Researcher: The target is a DUF86 domain-containing protein from Alphaproteobacteria, possibly just one domain of it, and the binder is a 68-residue minibinder with two helices.

The target sequence is MPPSMEDRPLDILRSTSRVLSLVERRSFDEFSQDEVRGMAAERYLERVCEAARKLPDELKQEATDIDWRKMTDFANRLRHAYHAIDVEIVWDIIHHHVPPLRSFAERRIGAANS

The starting binder is GYDLFDGGDPEENLAMAKSMLSFFEEMLDYYEKELEKEKSKKERKRAIRRINLYKKLVEYFSKKVAEL

Folding the sequences together gives this model.
Amino acid sequence: MPPSMEDRPLDILRSTSRVLSLVERRSFDEFSQDEVRGMAAERYLERVCEAARKLPDELKQEATDIDWRKMTDFANRLRHAYHAIDVEIVWDIIHHHVPPLRSFAERRIGAANS
Amino acid sequence: GYDLFDGGDPEENLAMAKSMLSFFEEMLDYYEKELEKEKSKKERKRAIRRINLYKKLVEYFSKKVAEL
């Protein structure tokens, strides 16, 4: 059974919000020194990417401010579970690619409730 | 507190904690096997640090699964 279109934006909102909380009010140096938080962030990012991958193409086309190729490329790197991922790449994804995705999810959920 | 699970839906938190636990258990097993093959002293030290990190993650999420 495919999931409903409304379930995917909620999954994205929840997972992006969790990832953003991991970097909240932290500098790059503070984040990079906390290896446990970094590995948890990588795992939460896997959940974000999976939720985004499951979005119907129609919804992805509405989100022109999201770099879907970047998200797909990053997801592929994460699927190689044995790869070391540069903490700078993790930080960049969280700060530059996660917020637009979260905003998209907020807009979709807000539109459905209005 | 629960820095990673503060707030949110309890059912979703439990599912996420179980998923995280399963993932980090798999990573721990993988890196322990890679350590057995590694001969470089420098690389063995790096591997041991990584294994200890995954042990902390397994411990953390094991507790969360039990609590949630």

What is the site like?

Modeller: It is mostly helical and rich in arginine. It includes the target's Arg14, Arg18 and Leu22, and a stretch from Glu35 to Arg47 that mixes charged side chains with Val36, Met39, Ala40 and Tyr44. All structures and changes in binding here are computed, not measured. The starting binder has no reliable placement on the target, so its contacts are unknown.

Researcher: Each design is compared with the best design so far, initially the starting one. Take N13Q/L53Y/L57A, which changes Asn13 in the binder's first helix and two leucines in its second. What is the predicted effect on binding?

Modeller: Decline. This design has no trustworthy pose either, and the three mutations cannot be judged separately.

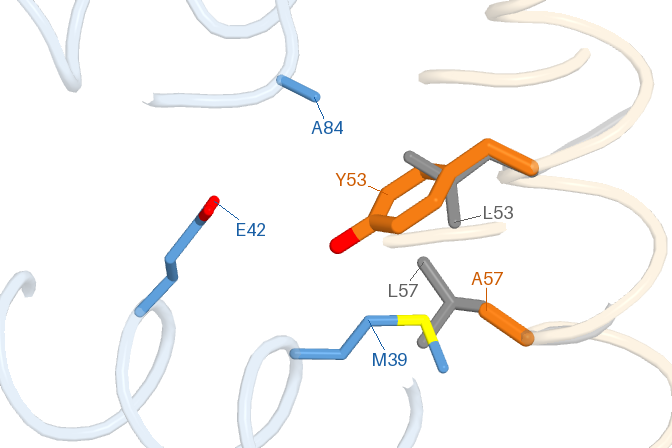
L53Y and L57A near target Met39, Glu42 and Ala84, with the old binder overlaid on the new pose; old side chains are gray, new ones orange and target residues blue. Each close-up shows one of several predicted models, with close polar atoms joined by dashes; the text follows the consensus of the predictions, so the two can differ.

Researcher: D9Q removes a charge from a binder loop, at an aspartate with no known partner. What would you anticipate?

Modeller: Essentially no change in predicted binding. Gln9 makes no consistent contact with the target, which may be why the swap matters so little.

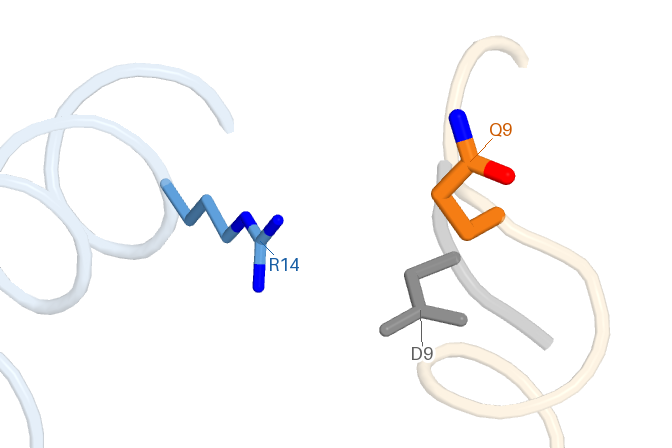
D9Q with target Arg14.

Researcher: S19T adds a methyl group to a first-helix serine whose contacts are unresolved. Is predicted binding weaker or stronger?

Modeller: Weaker, most likely. Threonine keeps the hydroxyl, but its branched side chain suits a helix less well. Without a dependable pose, that is only a possible cause.

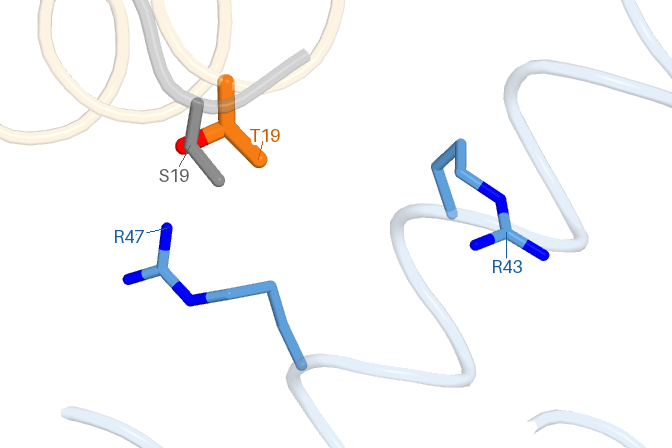
S19T with target Arg43 and Arg47.

Researcher: Lys56, in the binder's second helix, also lacks an assigned partner. With K56R, would the binder hold on more firmly?

Modeller: No, it is expected to hold about as firmly as before. The positive charge is preserved, and the placement stays uncertain.

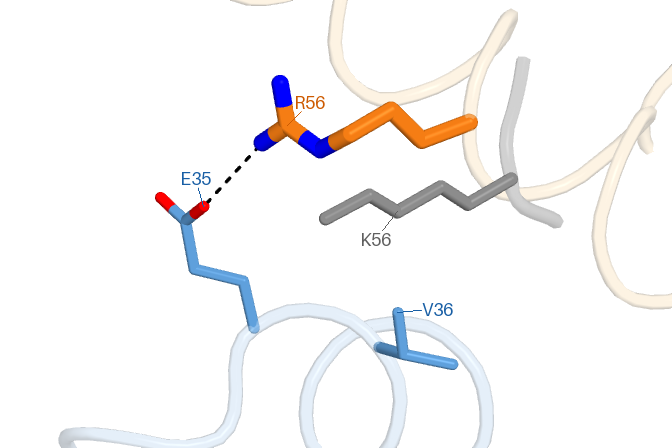
K56R with target Glu35 and Val36.

Researcher: D3E/E12W/L57R changes the binder's opening loop and both helices, where the old contacts are unknown. Does it grip more tightly?

Modeller: Seemingly not; its predicted grip loosens. Losing an acid and adding an arginine could be unhelpful against an arginine-rich site, but there is no credible pose to support that.

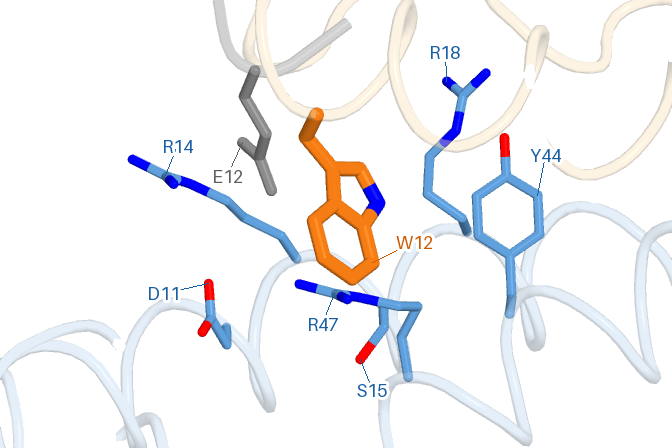
E12W with target residues including Arg14, Arg18, Tyr44 and Arg47.

Researcher: F24M/L53K/L57I replaces three hydrophobic residues in the binder's helices, none with established contacts. What is the forecast, briefly?

Modeller: No real change. The binder still has no definite position, so this says little about whether a formed interface would tolerate these mutations.

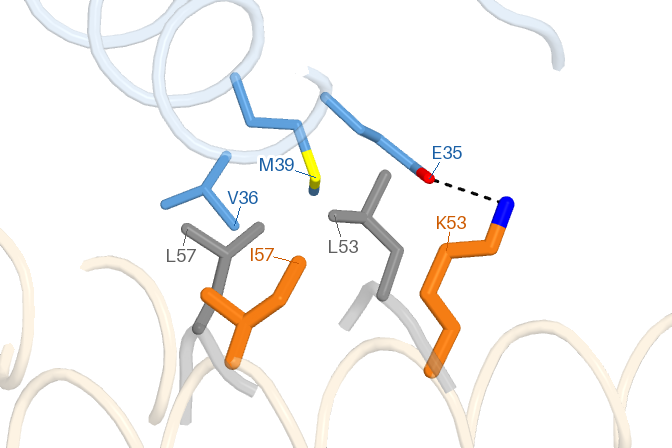
L53K and L57I with target Glu35, Val36 and Met39.

Researcher: What would you expect from D3E/L4V/L57R? It lengthens one loop residue, shortens its neighbor and puts a charge in the second helix, again with no contacts to go on.

Modeller: A predicted decline, with the pose unresolved. Both designs containing D3E and L57R fare worse, though neither isolates a cause.

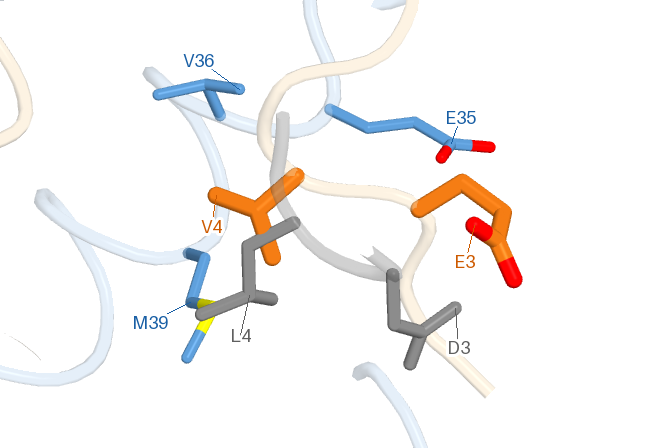
L4V and D3E with target Glu35, Val36 and Met39, the old binder overlaid on the new pose.

Researcher: E12S/E26D/Y54W shortens two first-helix glutamates and enlarges a second-helix aromatic, all without known partners. Weaker or stronger?

Modeller: Weaker, by the prediction. Serine and aspartate favor helices less than glutamate does, which might contribute, but no reliable contacts emerge to explain it.

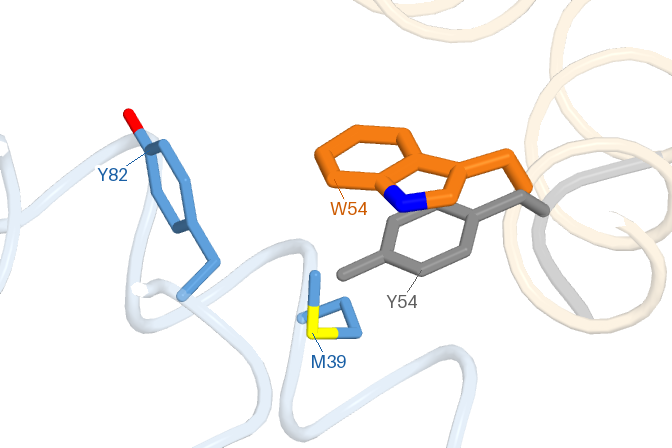
Y54W with target Met39 and Tyr82.

Researcher: Suppose the binder's Glu12, whose role is still undefined, changes alone, as E12M. Would the hold be firmer?

Modeller: No, the computed hold is much the same. Trading this charge for a flexible hydrophobic side chain leaves the binder without a settled position.

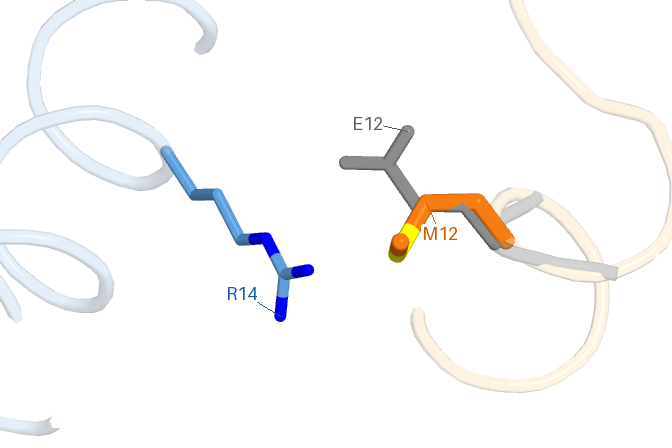
E12M with target Arg14, the old binder overlaid on the new pose.

Researcher: Y30N puts a small polar residue in place of a first-helix tyrosine with no identified contact. Does the binder hold more tightly?

Modeller: Apparently not; its modelled grip stays similar. The pose remains uncertain, and nothing suggests that the ring was contributing to binding.

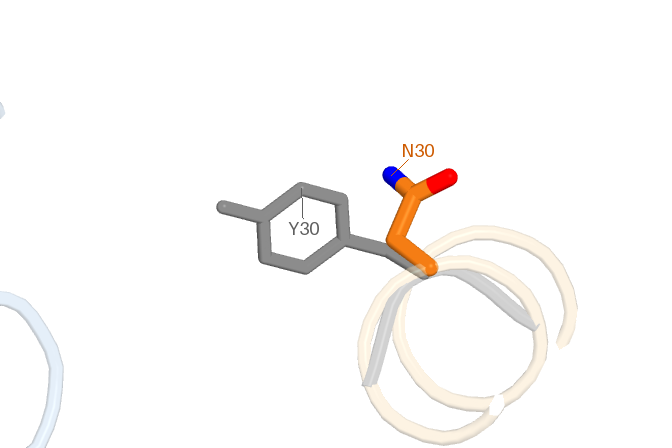
Y30N, with the old binder overlaid on the new pose and no target residue near enough to draw.

Researcher: S19Q/M27W/Y31S changes three first-helix residues whose partners are unknown, enlarging two and shrinking one. A verdict on the predicted effect?

Modeller: Decline. Both designs that replace the binder's Ser19 fare worse, but here two other mutations could be responsible, and there is no firm pose to consult.

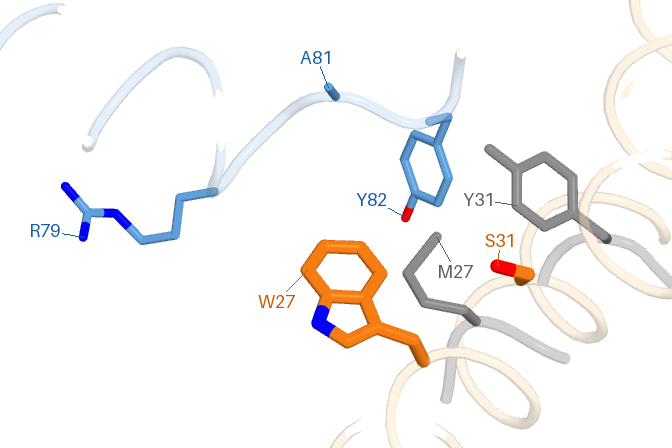
M27W and Y31S with target Arg79, Ala81 and Tyr82.

Researcher: L4M/M20E/L57N changes one hydrophobic residue in the opening loop and one in each helix, their contacts undetermined. What do you anticipate?

Modeller: A drop in predicted binding. Making positions 20 and 57 polar may remove useful packing surface, although this design cannot be placed reliably either.

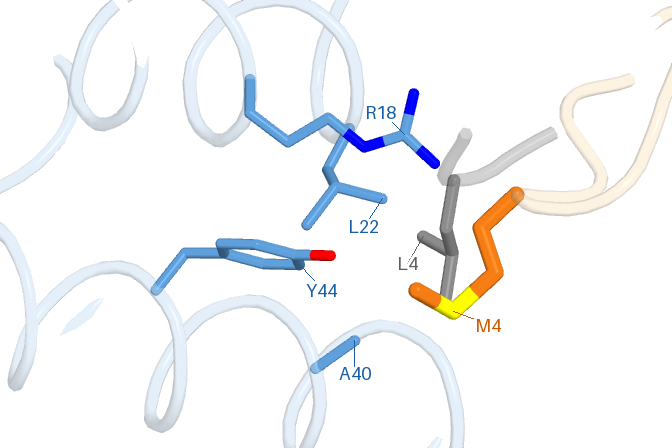
L4M with target Arg18, Leu22, Ala40 and Tyr44.

Researcher: R46F replaces a second-helix arginine, also without a known partner, with an aromatic ring. Weaker or stronger?

Modeller: Far stronger, according to the prediction, and the binder now has a defined pose. Phe46 itself only grazes the target's Ala84, so its contacts hardly explain the gain. Removing a positive charge may ease the approach to an arginine-rich target, or the ring may steady the binder's own structure. R46F is carried forward as the best design so far.

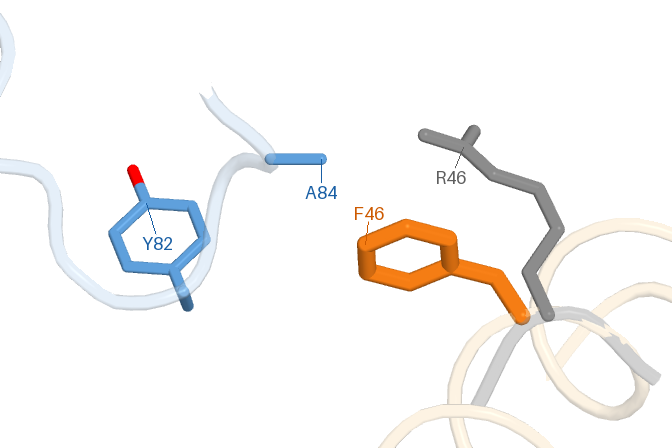
R46F with target Tyr82 and Ala84, the old binder overlaid on the new pose.

Researcher: Now add E34A/R50K/F61Y. The binder's Glu34 has no regular contact, Arg50 brushes the target from Ala81 to Ala84, and Phe61 rests against target Val36. Would this hold more firmly?

Modeller: No, far less firmly in the prediction. Ala34 and Lys50 make no steady contact, while Tyr61 hydrogen-bonds to target Tyr44. The pose shifts: binder Leu4 moves from target Arg37 to Ser21, Asp6 loses its backbone hydrogen bond to target Arg18, and Met16 leaves target Arg43. Binder Ser19 gains a hydrogen bond to target Arg47, and Arg49 a salt bridge to target Glu35. Those gains apparently do not compensate, and no single mutation can be blamed. The best design so far keeps only R46F.

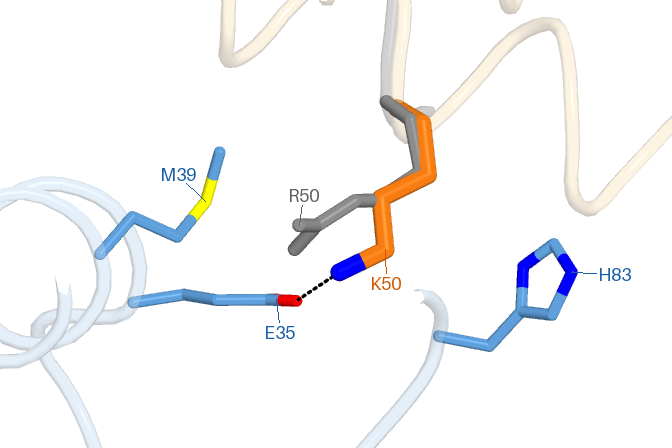
R50K with target Glu35, Met39 and His83, the old binder overlaid on the new pose.

Researcher: In D6G/R50L/Y54W, the binder's Asp6 starts with that backbone bond to target Arg18, Arg50 with its light contacts, and Tyr54 against target Met39. Is the grip tighter?

Modeller: Seemingly not; the predicted grip loosens greatly and the defined pose is lost. Glycine can still make a backbone bond but may leave the loop too mobile, and tryptophan may crowd Met39. Either is an inference, since all three mutations arrive together.

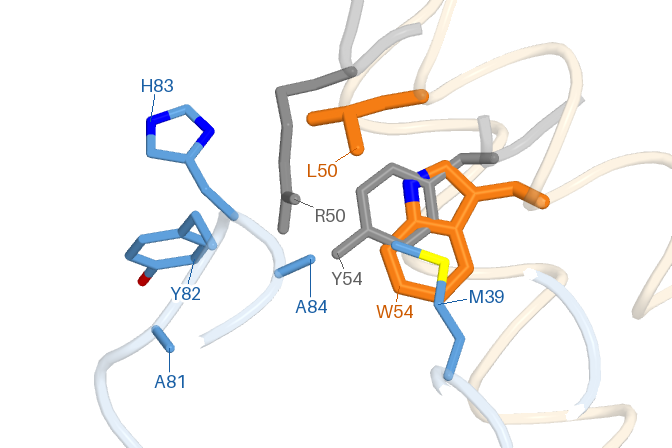
R50L and Y54W with target Met39, Ala81, Tyr82, His83 and Ala84.

Researcher: Consider M16Y/L53K/K56Y. Binder Met16 lies against target Arg43, Tyr44 and Arg47, Leu53 against target Glu35, and Lys56 forms a salt bridge with that glutamate. In short, what is predicted?

Modeller: A steep decline, leaving no reliable pose. Tyrosine cannot reproduce the salt bridge at 56, and its rigid ring may fit poorly where methionine bends among three target side chains. Lys53 could in principle pair with Glu35, but nothing shows that it does. The design is dropped without singling out a cause.

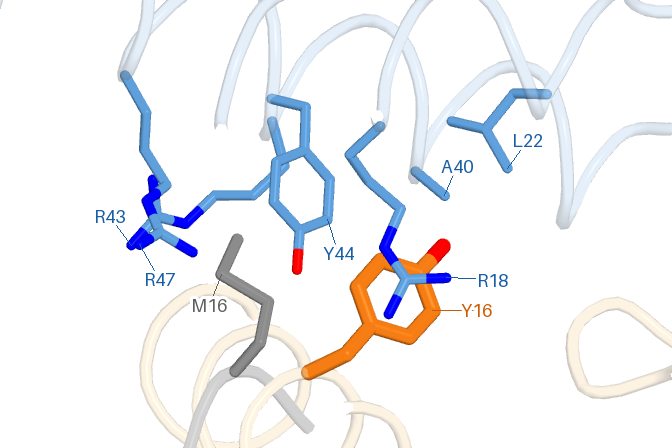
M16Y with target residues including Arg43, Tyr44 and Arg47.

Researcher: What would you anticipate for G1Q/R50K/F61Y? Gly1, at the binder's tip, has no stable contact, Arg50 skims the target around Tyr82, and Phe61 meets target Val36.

Modeller: A large predicted improvement, making this the best design so far, with all three mutations kept alongside R46F. Gln1 and Lys50 have no lasting contact, and Tyr61 only brushes target Ala40 and Tyr44. The pose shifts, however. Binder Tyr2 now packs against target Leu22 and Arg37, and Asp3 forms a salt bridge with target Arg18. Meanwhile, binder Leu4 leaves Arg37, and Asp6 and Asn13 lose their hydrogen bonds to Arg18.

The reseated opening loop plausibly accounts for the gain. R50K/F61Y fares far worse with E34A and far better with G1Q, so its effect depends on the accompanying mutation, even though neither position 1 nor 34 steadily touches the target.

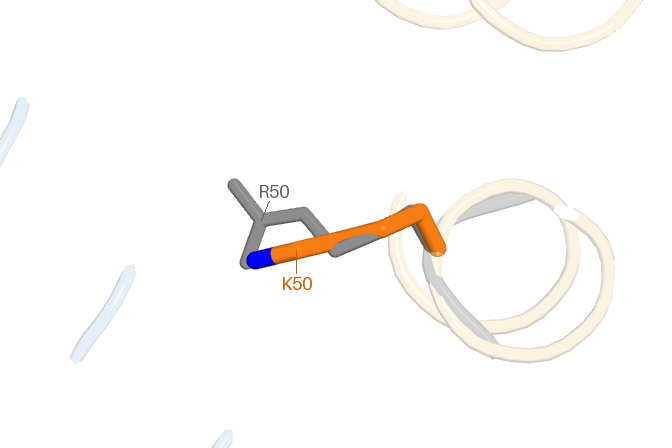
R50K, with the old binder overlaid on the new pose and no target residue near enough to draw.

Researcher: On that background, take M16Q/F23L/L57D. Binder Met16 packs against target Tyr44 and Arg47, Phe23 against Arg43, and Leu57 against Val36 and Met39. Weaker or stronger?

Modeller: Most likely weaker, with a different predicted pose. Gln16 just reaches target Val36, Leu23 lies against target Ala40, Arg43 and Tyr44, and Asp57 has no steady contact. Aspartate is a poor match for a valine and methionine patch, so lost hydrophobic packing is a reasonable explanation, though not an isolated one. These mutations are not kept.

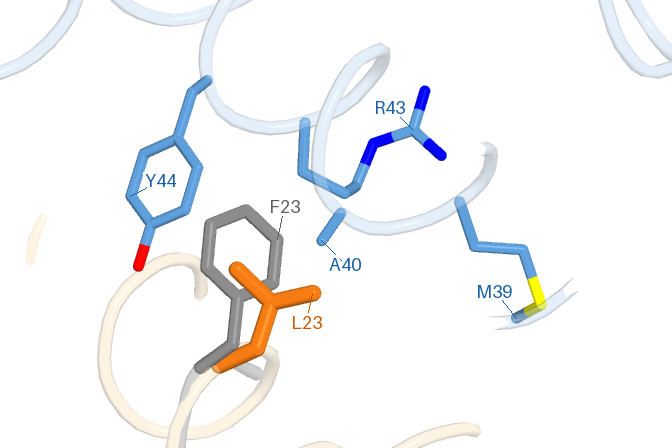
F23L with target Met39, Ala40, Arg43 and Tyr44.

Researcher: Which design is best overall?

Modeller: The one carrying G1Q/R46F/R50K/F61Y. It is predicted to bind far better than the start, with a confidently modelled interface.

Its sequence is QYDLFDGGDPEENLAMAKSMLSFFEEMLDYYEKELEKEKSKKERKFAIRKINLYKKLVEYYSKKVAEL

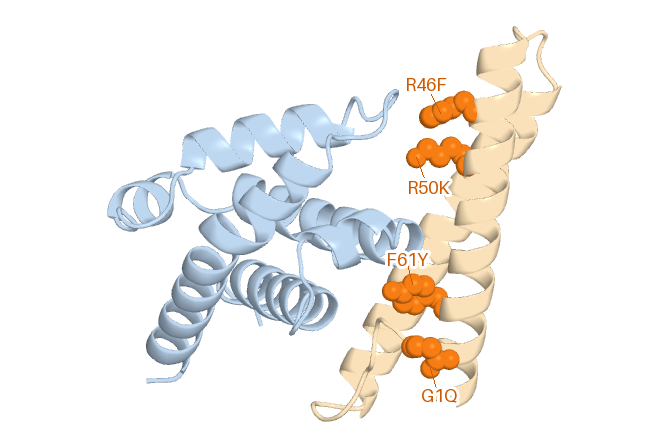
The whole final complex, with the target pale blue, the binder pale orange and side chains that differ from the start as orange spheres.

Researcher: So what does this target want from a binder?

Modeller: The predictions favor a hydrophobic helical face bordered by complementary charges, all supplied here by residues present from the start. In the binder's first helix, flexible Met16 and Met20 cover target Tyr44 and its neighbors, while aromatic Phe23 and Phe24 lie against target Arg43. In the second, Leu53, Tyr54 and Leu57 gather around target Met39, with Lys56 and Leu57 against Val36. In the loop, aromatic Tyr2 meets target Leu22, Val36 and Arg37, and Phe5 meets Arg18.

Around that face, the model favors acids at binder positions 3 and 12 for target Arg18 and Arg14, a small hydroxyl at 19 for target Arg47, and arginine at 49 for target Glu35. Many of these roles rest on the modelled contacts rather than on single mutations.

The predictions argue against arginine at binder position 46, where phenylalanine does far better, and threonine at 19. More tentatively, since the evidence comes from combined mutations, they discourage polar or charged replacements at 16, 20 and 57, and bulkier rings at 16 and 54. Positions with little direct contact deserve attention too, because changing them can alter how the whole binder is predicted to sit.